# Mutating a minibinder against a Shewanella receiver domain

Our target is a response regulator receiver domain protein from Shewanella.

Target sequence: MGINKCVLVVDDSRLSRIMITSIVQNSFPDWTVHEASNGQEAIDVARENQIDYVTLDLNMPVMNGLEAAPELLDLNPDVKIALLTANIQSSTQEQVKNLGIAFIPKPISGDKILDFLG

Starting binder: PPLFSTPEEMEEAFFRVIMSGDLALYERAIRSFFRLYRSAPESERRRIWKVFREFKEIFRAAQ

This is the structural model for those sequences.
Amino acid sequence: MGINKCVLVVDDSRLSRIMITSIVQNSFPDWTVHEASNGQEAIDVARENQIDYVTLDLNMPVMNGLEAAPELLDLNPDVKIALLTANIQSSTQEQVKNLGIAFIPKPISGDKILDFLG
Amino acid sequence: PPLFSTPEEMEEAFFRVIMSGDLALYERAIRSFFRLYRSAPESERRRIWKVFREFKEIFRAAQ
Repeated sequence: MGINKCVLVVDDSRLSRIMITSIVQNSFPDWTVHEASNGQEAIDVARENQIDYVTLDLNMPVMNGLEAAPELLDLNPDVKIALLTANIQSSTQEQVKNLGIAFIPKPISGDKILDFLG
Repeated sequence: PPLFSTPEEMEEAFFRVIMSGDLALYERAIRSFFRLYRSAPESERRRIWKVFREFKEIFRAAQ
């Protein structure tokens, strides 16, 4: 009996959510995966569920990933968040560093997702 | 025949093409996308174009 972790996959692209969910489920079939299509949905899911890991897209409608990350951390300071983006601007990287969260460059790669999950 | 006819089918097909690594299926997916795109309402075109760009980037990176 393994320790079941819960991953929240946040991305407005259904292809991205399917890709990440498949990566997680293939490596950790006993883990739970929740999905959200924007930052506000992610916060709503995190209020209702104990979330251990978040993969968080930057560019989303309603509430983007950098707006959502501090709120998720406020709900659970122990949550591990990785920001996924093709945007590698230095200002984005500084914000990631200042929040103490991980950064994963797009395009989505199984290796990098699994490295984050550990 | 096209690999997909709706945006929902498109995203599932793109996933399967990425996992396959099959260049022939990739080329069929490109054709199927433009068939869908030409017939799509304007309100959907921007969204499905974004998914299409992401699909191409992921597939090329996996080669």

Every structure and binding effect we discuss comes from computational prediction, not laboratory measurement.

## F15H

We begin with binder F15, in helix 1. The starting design, our baseline, has no reliable placement on the target, so we cannot say what F15 touches. Histidine here is expected to hurt. The placement stays uncertain, leaving no contacts to explain why.

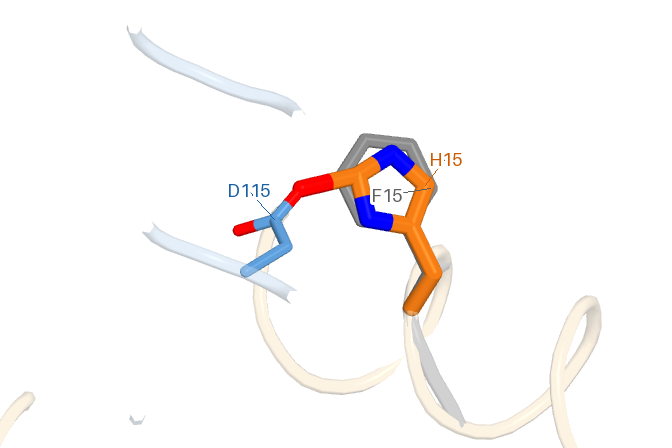
F15H near target D115, with the old binder overlaid on the new pose, the old side chain gray, the new one orange and target residues blue. Throughout, dashed lines are the polar contacts of just the one model drawn; only those that persist from model to model count as bonds in the text.

## E11L

Binder E11, on the same helix, also has no assignable partner. Replacing it with leucine is predicted to be damaging. Again the model cannot settle on a binding mode, so we keep the starting design.

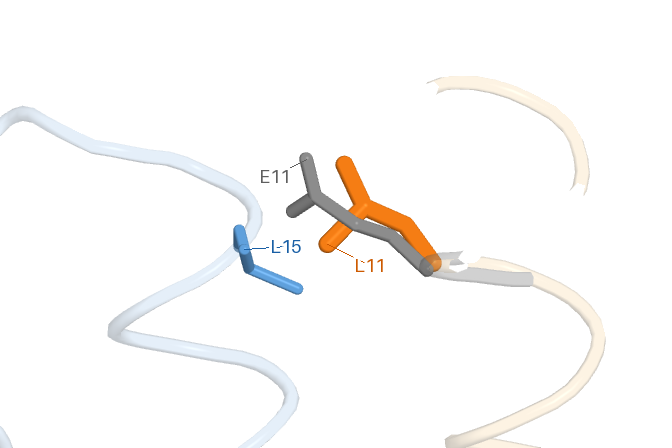
E11L near target L15, with the old binder overlaid on the new pose.

## K50R and V51T

Now we change two neighbors in binder helix 3, K50 and V51, whose contacts are likewise unknown. The pair is expected to help, and becomes our baseline. A defined interface appears: R50 forms a salt bridge with target D12, and T51 rests against target L15. Either mutation, or both, could be responsible.

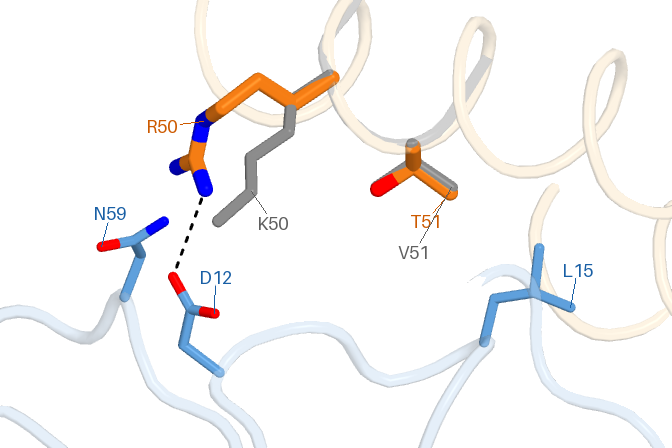
K50R and V51T with target D12, L15 and N59.

## I58W

Farther along helix 3, binder I58 only grazes target L15, M19, P107 and I108. Tryptophan is predicted to be advantageous, and we carry it forward. W58 lies against target L15, M19, I20, I23 and I108, so its broad ring probably fills a hydrophobic patch that isoleucine hardly reaches. The gain comes even though binder E54 nears the like-charged target D11, and binder E8 loses a backbone hydrogen bond with target R14.

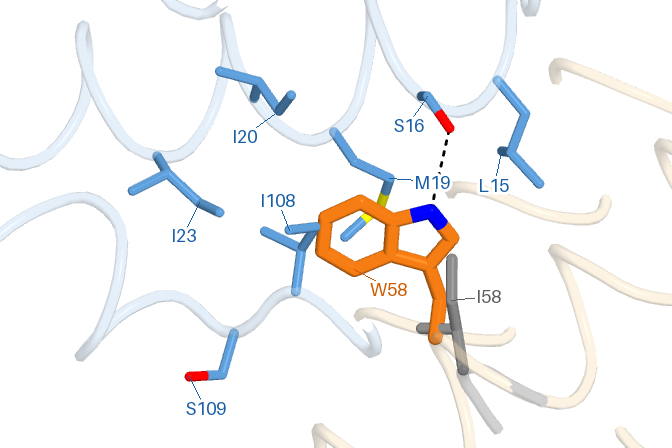
I58W with target L15, M19, I20, I23 and I108.

## E54D

Binder E54, besides lying near target D11, hydrogen-bonds to target S13. Shortening it to aspartate is expected to hurt. D54 keeps the bond and avoids the close like charge, so the contacts do not explain the loss. Glutamate stays.

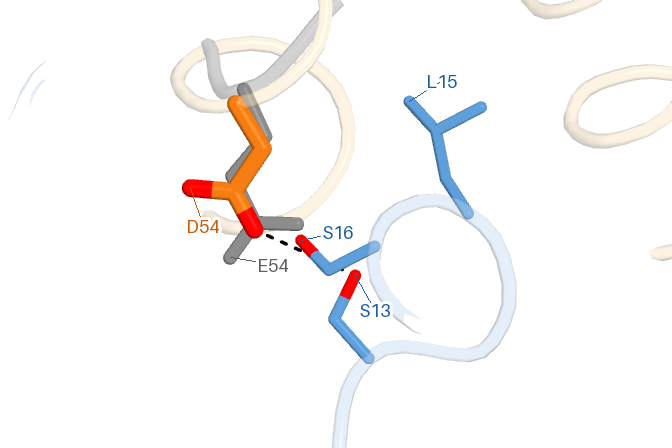
E54D with target S13, L15 and S16.

## F55W

Next door, binder F55 just brushes target L15. For tryptophan, the prediction is severely damaging. The binder no longer docks convincingly, perhaps because the larger ring crowds the interface or the binder's own helices.

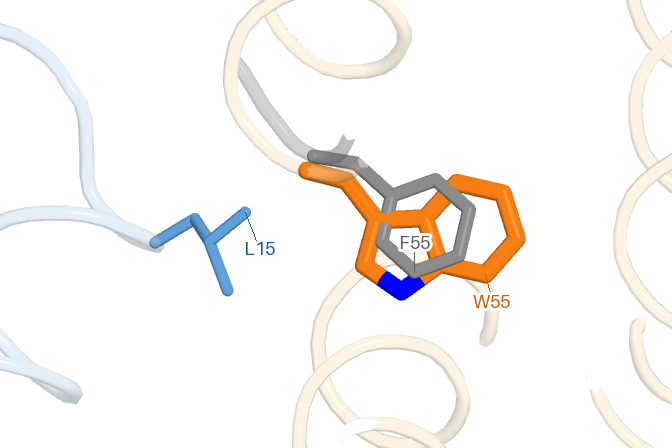
F55W with target L15.

## P7L

Back in helix 1, binder P7 makes no lasting contact with the target. We expect leucine to help, according to the model, and it joins the baseline. L7 has no steady partner either, so the contacts offer no explanation. Removing proline might alter how the helix begins.

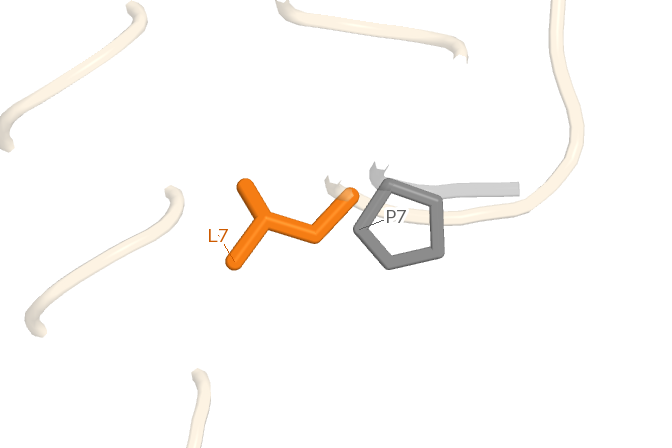
P7L, with no target residue close enough to draw.

## Y37D

Binder Y37, in helix 2, has no persistent target contact. Aspartate is predicted to be tolerated, with essentially no change. D37 also stays off the target, which probably explains the indifference, although binder I18 picks up a contact with target L15. We retain tyrosine.

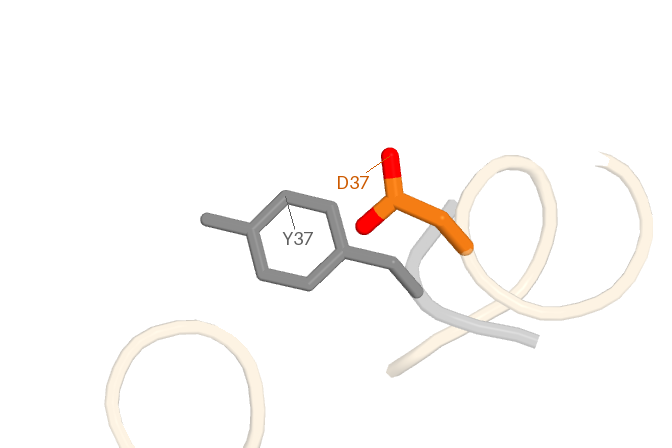
Y37D, with no target residue close enough to draw.

## R50Y

By now, binder R50 forms salt bridges with target D11, D12 and D57, while sitting near the positive target K106. Tyrosine is predicted to be tolerated, neither helping nor hurting. Y50 holds none of these contacts, which suggests the bridges contribute little overall, perhaps offset by repulsion from the lysine. The baseline keeps arginine.

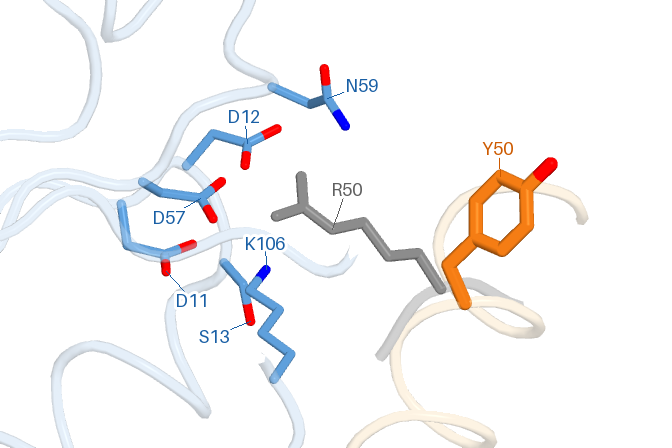
R50Y with target D11, D12, D57 and K106.

## E12Q and W58D

Here we mutate binder E12, which pairs with target R14, and binder W58, which covers the hydrophobic patch around target M19 and I108. Together, glutamine and aspartate are expected to hurt badly. The model loses any dependable placement. Putting a charge against that patch is a plausible cause, but this design cannot separate the two mutations.

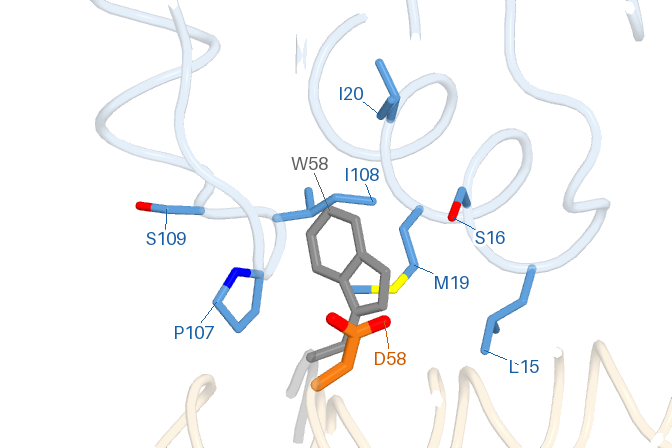
W58D with target L15, M19, I20 and I108.

## E11L and F15H

We return to our first two mutations, now together and in the current baseline. Binder E11 leans on target R14 and forms a salt bridge with it, while binder F15 contacts target I18, M19 and S22. The combination is predicted to be advantageous, and we adopt both.

L11 nestles against target R14, L15 and I18. H15 keeps the phenylalanine's partners and adds a hydrogen bond to target S22. These gains presumably outweigh the salt bridges to target R14 lost at binder positions 11 and 12, though we cannot divide the credit. Notice that each mutation alone was predicted to hurt the starting design: they may need each other, or an interface that is already established.

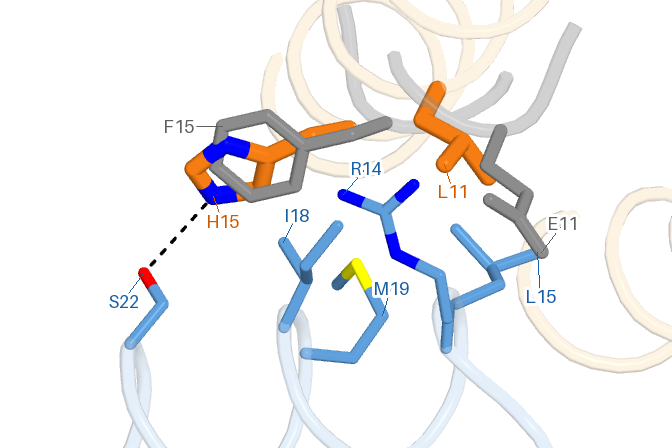
E11L and F15H with target R14, L15, I18, M19 and S22.

## F14E and I18V

Still in helix 1, binder F14 sits against target L15, and binder I18 against target M19. Changing them to glutamate and valine is predicted to be highly damaging. No trustworthy binding mode remains. One mutation brings charge to a nonpolar contact and the other shortens a side chain, and either could weaken the packing.

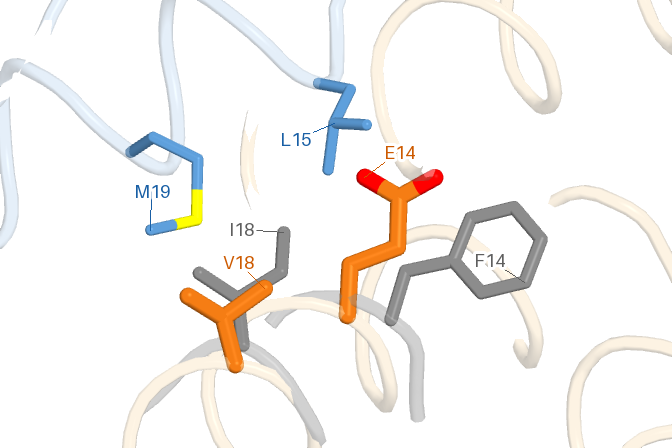
F14E and I18V with target L15 and M19, the variant overlaid on the earlier design's pose.

## E54Q

What about glutamine in place of binder E54, the hydrogen-bond partner of target S13? That is expected to hurt. Q54 still makes the bond, as aspartate did, so the bond alone cannot account for the preference. Glutamate's length and charge may both matter.

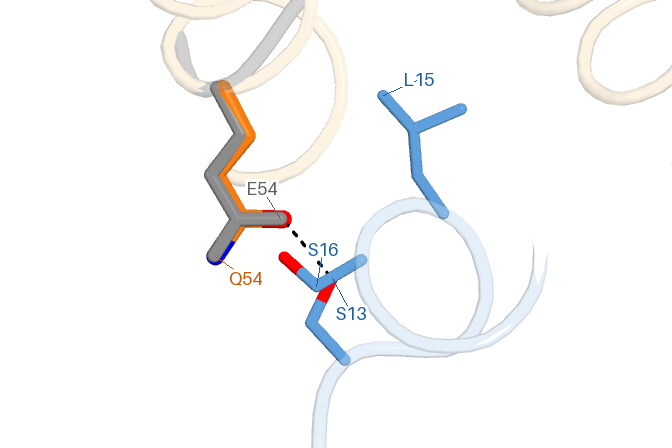
E54Q with target S13, L15 and S16.

## R47E

Binder R47, in helix 3, has no consistent partner on the target. Reversing its charge is expected to help, giving us a new baseline. E47 forms a salt bridge with target R14, and the likely benefit is an attraction where two arginines would repel.

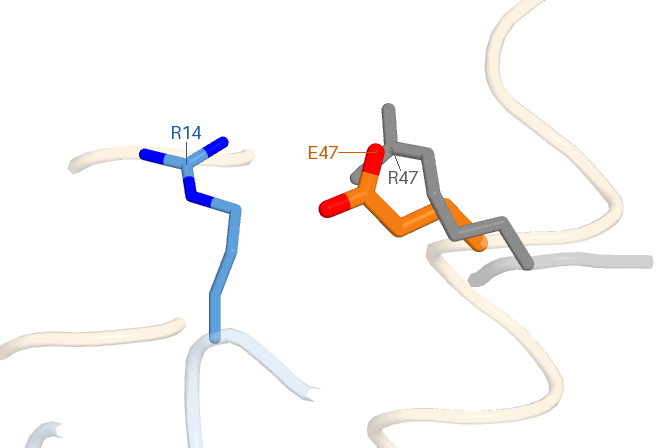
R47E with target R14.

## W58M

Binder W58 now spans target L15, S16, M19, I20, I23 and I108. Methionine in its place is predicted to be damaging. M58 retains only target L15, and a new contact between binder L7 and target R14 does not compensate. Hydrophobicity alone seems insufficient here, since both isoleucine and methionine fall short of the large ring.

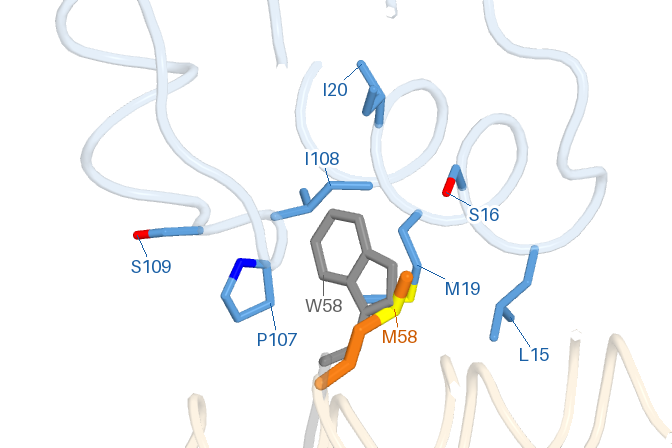
W58M with target L15, M19, I20 and I108.

## E47W

Next we swap binder E47, with its salt bridge to target R14, for tryptophan. The expected effect is to hurt binding. W47 merely skims that arginine, which supports the idea that this position benefits from a negative charge.

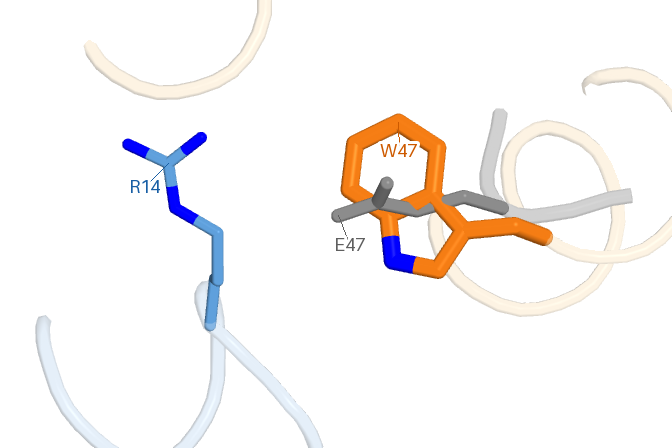
E47W with target R14.

## H15L

Binder H15 touches target I18, M19 and S22, and hydrogen-bonds to the serine. Leucine is expected to hurt considerably. L15 on the binder still meets target I18 and M19, but loses S22 altogether. Phenylalanine also reached that serine, so a flat ring may matter along with the hydrogen bond.

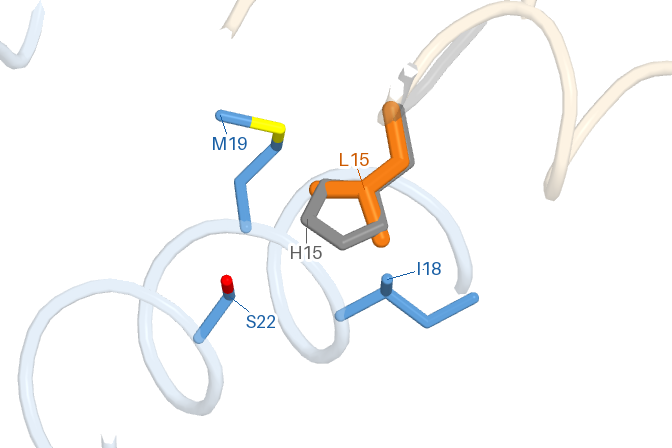
H15L with target I18, M19 and S22.

## E54Y and A61V

This design mutates binder E54, bonded to target S13, and binder A61, which lightly touches target P107, I108 and S109. Tyrosine and valine together are predicted to be very damaging. The binder's placement becomes uncertain again. Both side chains grow, so crowding is possible, but we cannot blame either one alone.

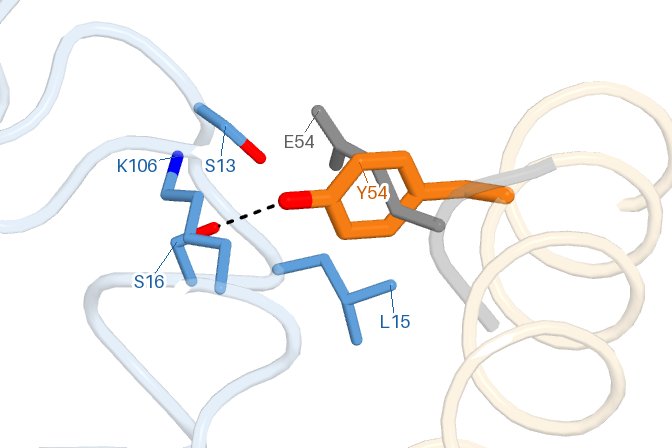
E54Y with target S13, L15, S16 and K106.

## What this target wants

Our best design carries P7L, E11L, F15H, R47E, K50R, V51T and I58W. It is predicted to bind far better than the start, with a confidently modelled interface.

Final binder: PPLFSTLEEMLEAFHRVIMSGDLALYERAIRSFFRLYRSAPESERREIWRTFREFKEWFRAAQ

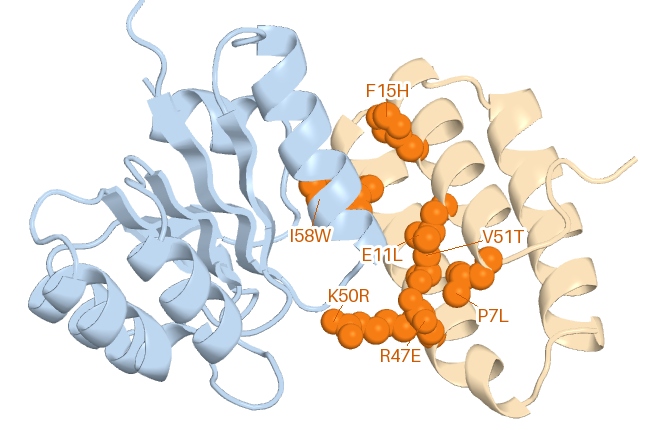
The final complex, with the target pale blue, the binder pale orange and the mutated side chains as orange spheres.

The predictions favor a binder whose helices 1 and 3 cover the nonpolar surface around target L15 and M19. Binder position 58 wants a large aromatic, with tryptophan extending to target I20, I23 and I108. Binder L11, F14, I18 and T51 supply the surrounding packing, and position 15 favors histidine, a ring that can hydrogen-bond to target S22.

Around that center, the predictions favor glutamate at binder position 47, which joins binder E8 in pairing with target R14, and at position 54, facing target S13. Binder R50 pairs with target D12 but appears replaceable. Leucine is preferred to proline at binder position 7, for reasons the contacts leave open.

On the binder, the predictions argue against smaller side chains at 58, leucine at 15, tryptophan at 47 or 55, and even conservative changes at 54. They also caution against charge at 14 or 58 and extra bulk at 61, although those warnings come only from paired mutations.